# Varying a minibinder against a copper-binding protein

The target is a copper-binding protein from Burkholderiales: MKWVFAFLLCGVSMGTVQAHNHAHSHGAGHEAAAPAATDEWVDGEVRKLELAAGKVQLKHGPIKHMDMPPMTMVFHVKEPALLNGLQVGDKLKFRVVREGGKFMVTEIQR

The starting binder is a helical design of 80 residues: PAVIDMLEAMLEDEDMSEDEQDMFIMLMIRLAREIEGPEFRRELDELLRAFAYLFARGKPVTRPMRRLRRFLRRLRRASQ

The target's site combines strands and loops. It offers nonpolar side chains (M66, M68, M71, M73, V74, F103) alongside positively charged ones (R47, K48, K55, R98). The binder meets it with its first two helices and the loop between them. All structures and binding effects here come from computation, and none has been measured.

## 1. P1N

The P1N variant is predicted to bind far more weakly than the starting design. Proline at the binder's tip only grazes the target's R98, yet with asparagine the binder cannot be placed reliably. So faint a contact does not explain the loss.

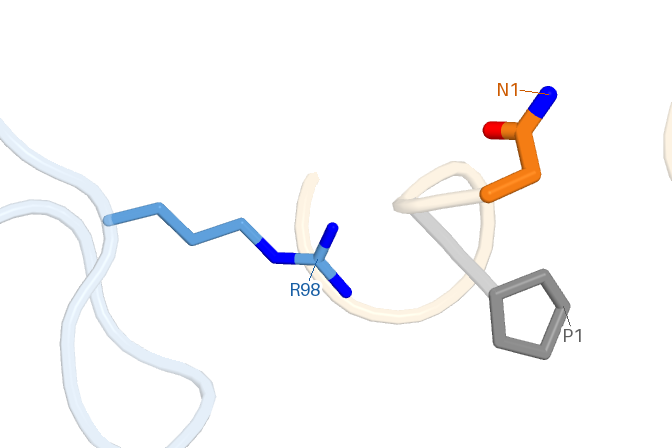
P1N on the earlier pose near the target's R98, with the old side chain gray, the new one orange and target residues blue. Only one of the repeated predictions is pictured each time, with dashes for its possible hydrogen bonds; some don't hold up in repeat predictions, and the text doesn't count them.

## 2. M10R and E12K

Together, M10R and E12K are likely a major setback. M10 lies against the target's M71, while E12 forms a salt bridge with its K55 and touches its V74. The variant has no dependable pose. Repulsion between the new lysine and K55 is plausible, though either mutation could be responsible.

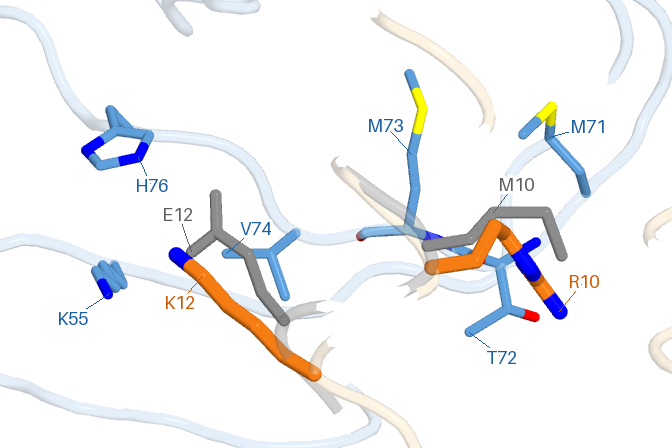
M10R and E12K on the earlier pose, near the target's K55, M71 and V74.

## 3. A2Q and A9W

Carrying A2Q and A9W, the binder is probably much weaker, and its position becomes uncertain. A2 only brushes the target's R98. A9, however, nestles against the target's M73 and F103 and makes a backbone-to-backbone hydrogen bond with its V74. Tryptophan may be too bulky for so close an approach, although A2Q could contribute.

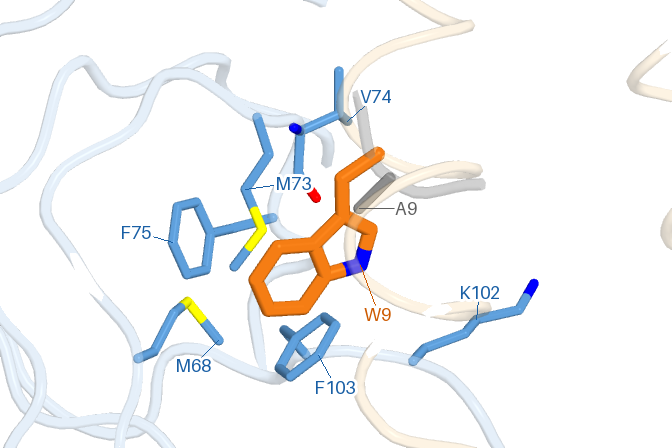
A9W on the earlier pose, among the target's M73, V74 and F103.

## 4. A9L and D13Y

Predicted affinity after A9L and D13Y turns out far lower, with no clear binding arrangement. Leucine may crowd the space that A9 occupies. Tyrosine replaces D13, a loop residue that pairs with the target's K48 and touches its Q57. The two effects cannot be separated.

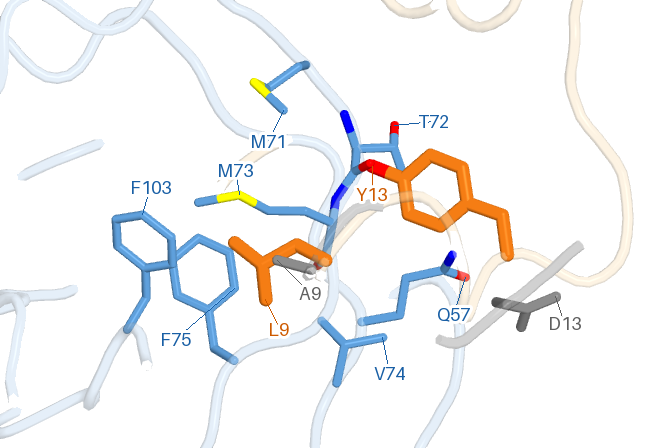
A9L and D13Y on the earlier pose, near the target's Q57, M73 and F103.

## 5. D13K

With D13K alone, modelled binding moves sharply downward, and no trustworthy pose emerges. Where aspartate forms a salt bridge with the target's K48, lysine brings a matching positive charge, which that neighbor probably repels.

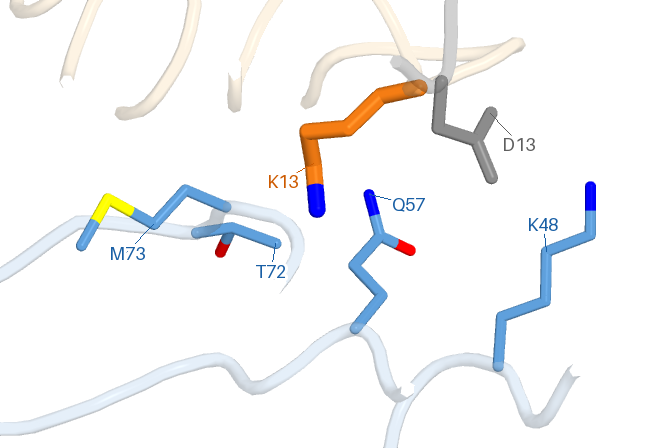
D13K on the earlier pose, beside the target's K48 and Q57.

## 6. M6K and M23I

The M6K and M23I variant is expected to lose affinity, and its placement is unresolved. M6, in helix 1, rests on the target's M68 and F103, and M23, in helix 2, on its P69. Burying lysine's charge in a nonpolar patch could be costly, but the branched isoleucine may also fit poorly.

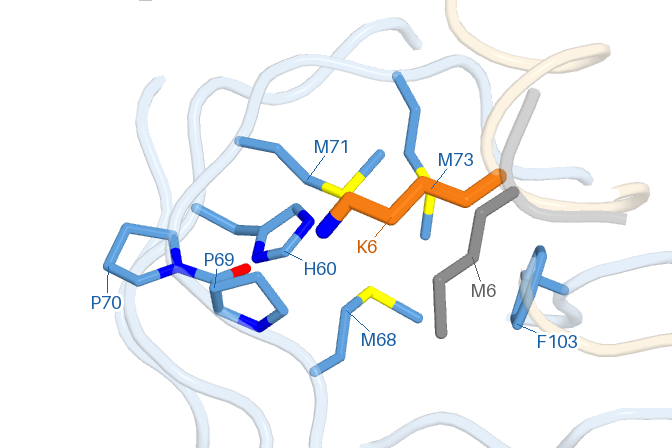
M6K on the earlier pose, near the target's M68, M71 and F103.

## 7. A2M and V3I

The A2M and V3I variant is computed to bind far more strongly than the starting design, and becomes the best design so far. Where alanine hardly reaches the target's R98, methionine lies against its M66, R98 and F103. The pose shifts, bringing the binder's M6 onto the target's M71. Position 3 makes no steady contact before or after, so added nonpolar burial at position 2 is the likelier cause, though it is not tested alone.

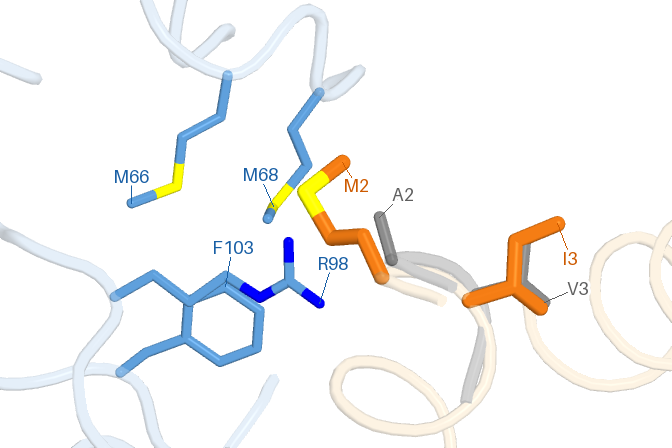
A2M and V3I with the old binder laid onto the new pose, near the target's M66, M68, R98 and F103.

## 8. D13I

D13I is likely a large improvement, and is carried forward. Aspartate's salt bridge to the target's K48 and hydrogen bond to its Q57 give way to isoleucine resting against Q57 and T72. As the binder resettles, its E14 takes over the pairing with K48 and its M6 reaches the target's M73. The design seems to gain nonpolar contact while keeping a partner for the lysine.

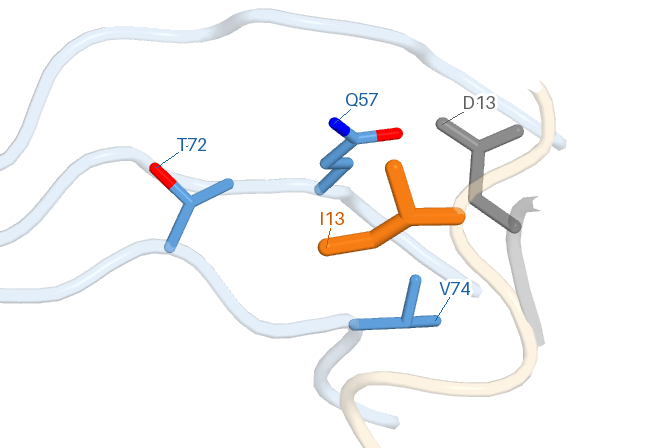
D13I with the old binder laid onto the new pose, beside the target's Q57, T72 and V74.

## 9. F40L

Carrying F40L, the binder probably holds on about as well as the best design so far, and the mutation is not kept. The pose shifts, but neither side chain at this helix 3 position steadily touches the target.

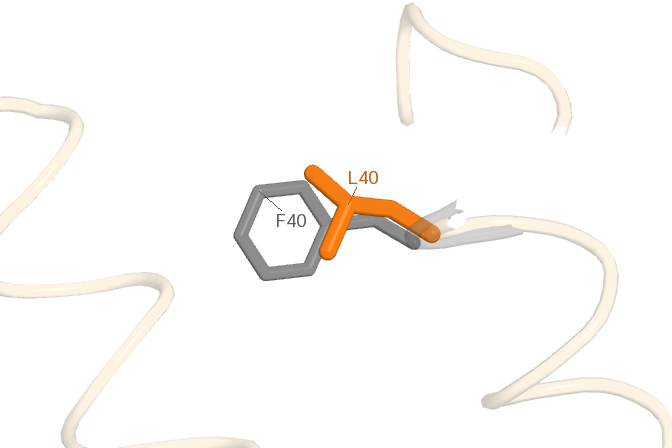
F40L with the old binder laid onto the new pose, and no target residue close enough to draw.

## 10. M10Q and I29V

Computed affinity following M10Q and I29V is essentially unchanged, so neither is retained. Despite a shift in pose, glutamine leans on the target's M71 as methionine does, suggesting that an uncharged chain of similar length suffices. Position 29 stays off the interface.

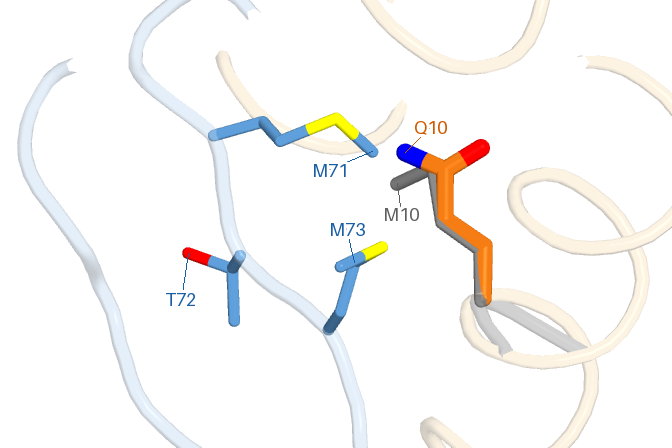
M10Q with the old binder laid onto the new pose, near the target's M71, T72 and M73.

## 11. M2R and I13D

After M2R and I13D, predicted binding falls steeply, and the binder has no convincing position. Arginine replaces a methionine lodged among the target's M66, M68, R98 and F103, putting like charges close together. Aspartate replaces the isoleucine that meets the target's Q57 and T72, undoing an earlier gain. Both may hurt.

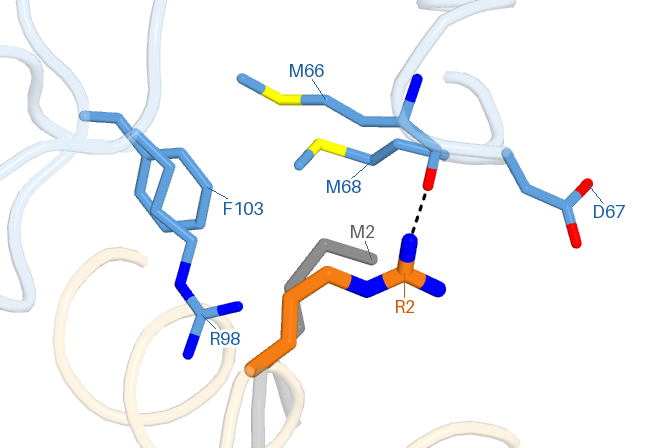
M2R near the target's M66, M68, R98 and F103.

## 12. E14T

The E14T variant is expected to keep roughly the same affinity, and is set aside. Threonine only skims the target's K48, losing glutamate's salt bridge. In the shifted pose, the binder's E20 pairs with the target's R47, which may compensate.

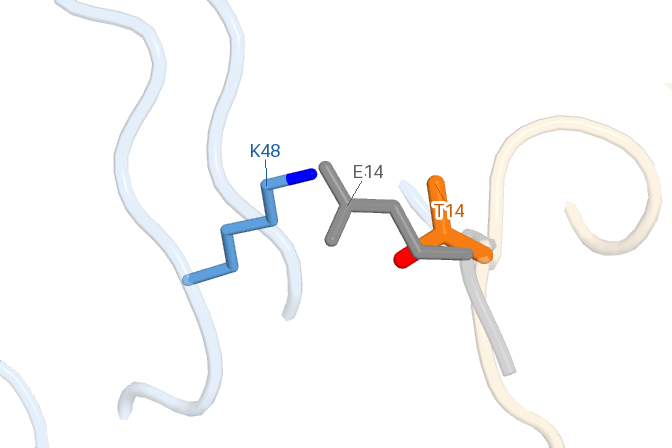
E14T beside the target's K48.

## 13. A9F and E20N

The A9F and E20N variant is modelled as a far weaker binder than the best design so far, without a reliable pose. Asparagine shortens and neutralizes E20, which touches and hydrogen-bonds to the target's T72. Phenylalanine enlarges A9 against the target's M73 and F103. Every enlargement of A9 fares badly, suggesting crowding, but each comes with a second mutation.

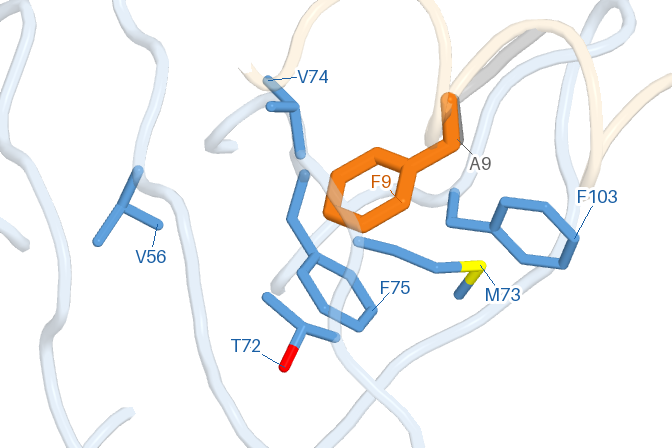
A9F on the earlier pose, among the target's M73, V74 and F103.

## 14. E12L

E12L is likely a severe setback. Leucine preserves the contact with the target's V74 but cannot form the salt bridge to its K55, and the pose shifts. This single mutation suggests that the negative charge matters, consistent with the result for the variant containing E12K.

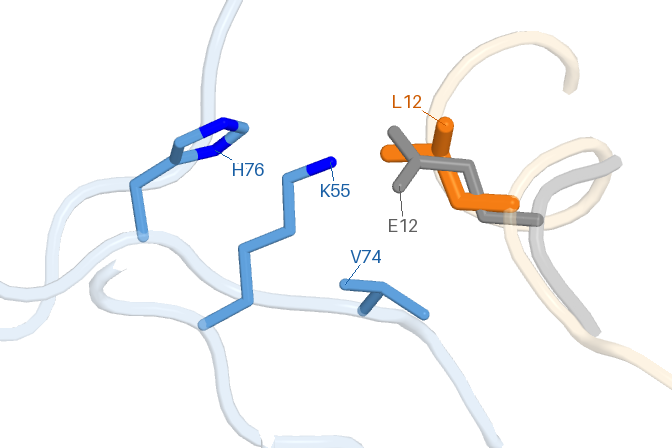
E12L near the target's K55, V74 and H76.

## 15. M6Y and I29L

Carrying M6Y and I29L, the binder is probably far weaker. Tyrosine keeps contact with the target's M68 and F103 and hydrogen-bonds to its M66 backbone, but gives up M71 and M73. The binder shifts: its M2 leaves the target's M66 and F103, and its P1 loses a backbone hydrogen bond to the target's R98. Position 29 makes no steady contact, so the rigid ring is the likelier cause.

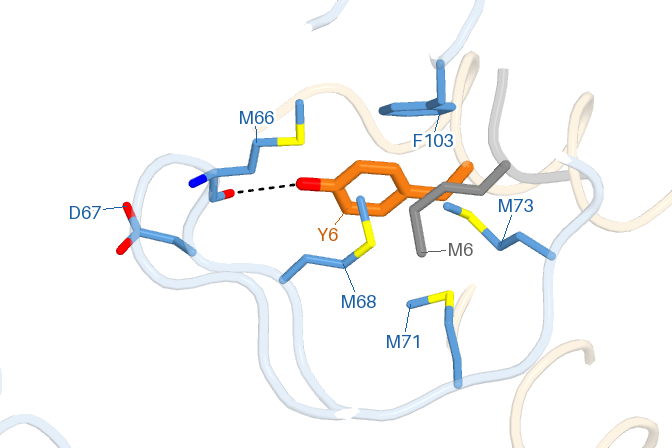
M6Y among the target's M66, M68, M71, M73 and F103.

## 16. M26Y and F55V

Predicted affinity with M26Y and F55V comes out lower. Position 26 has no lasting target contact either way. In helix 3, F55 grazes the target's M1, whereas valine meets its W3, and the shifted binder's I29 touches the target's L9. These additions lie outside the main site and do not explain the decline.

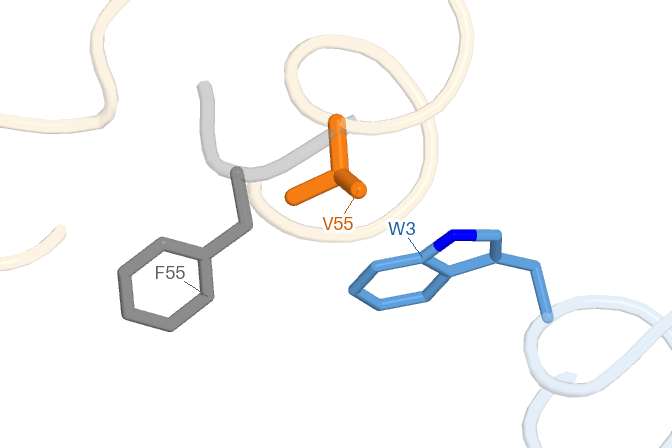
F55V beside the target's W3.

## 17. P1G

With P1G, modelled binding moves neither up nor down appreciably, so proline stays. Glycine retains the hydrogen bond to the target's R98, which uses the binder's backbone and needs no side chain. The proline ring appears dispensable here, leaving the earlier asparagine result unexplained.

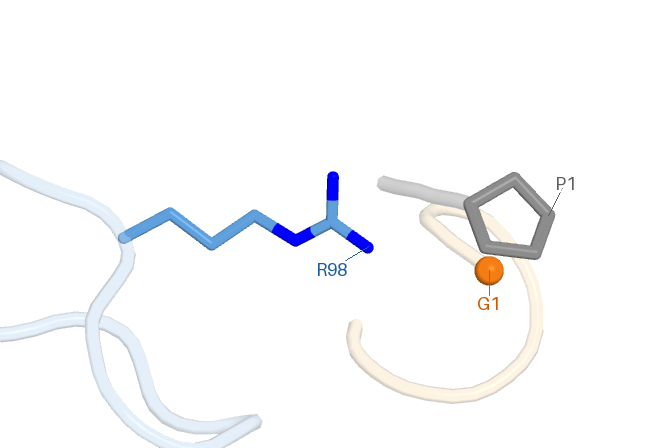
P1G beside the target's R98.

## 18. P64A and F71V

The P64A and F71V variant is expected to gain affinity, and both mutations are kept. These positions lie in the binder's helix 4 and make no steady target contact before or after, so contacts do not explain the gain. Alanine generally suits a helix better than proline, making an effect on the fold conceivable.

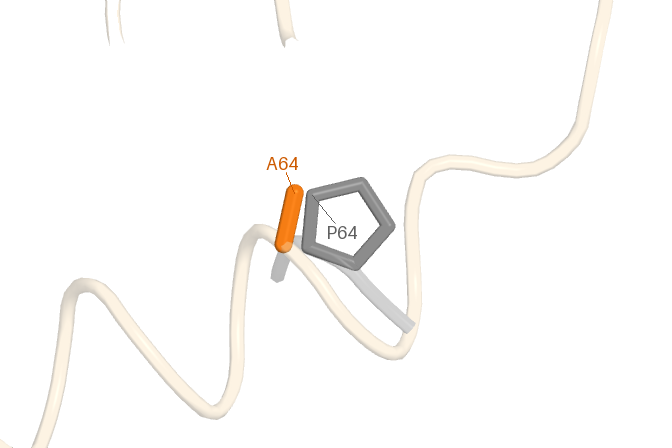
P64A, with no target residue close enough to draw.

## What this target wants from a binder

The best design overall carries A2M, V3I, D13I, P64A and F71V: PMIIDMLEAMLEIEDMSEDEQDMFIMLMIRLAREIEGPEFRRELDELLRAFAYLFARGKPVTRAMRRLRRVLRRLRRASQ

Its interface is modelled with confidence, and it is predicted to bind far more strongly than the starting design.

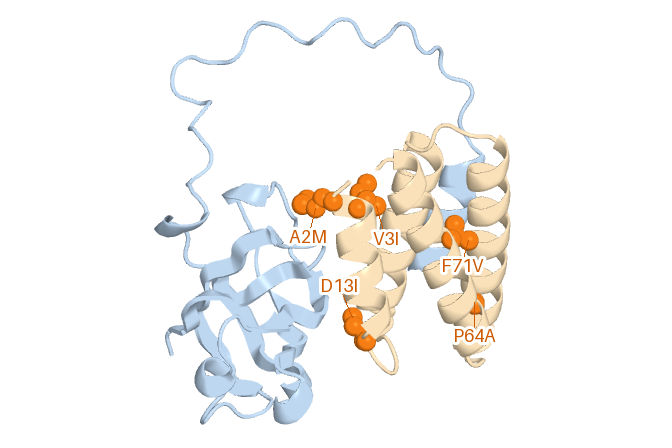
The final complex, with the target pale blue, the binder pale orange and side chains that differ from the start as orange spheres.

The predictions favor an interface carried by helix 1 and the following loop. Flexible methionines at binder positions 2 and 6 cover the target's methionine cluster and F103, while a small alanine at 9 allows a close backbone approach to its V74. Position 10 accepts methionine or glutamine, and isoleucine at 13 suits the target's Q57 and T72.

They also favor glutamate at binder position 12, facing the target's K55, whereas the salt bridge from position 14 appears optional. The binder's D5 pairs with the target's R98, and its E20 and M23 meet the target's T72 and M71, though none of these is tested alone.

The predictions argue against asparagine at binder position 1, lysine at 13 and loss of the acid at 12. Less certainly, because the evidence comes from paired mutations, they discourage bulk at 9, tyrosine at 6 and positive charge at 2, 6 or 10.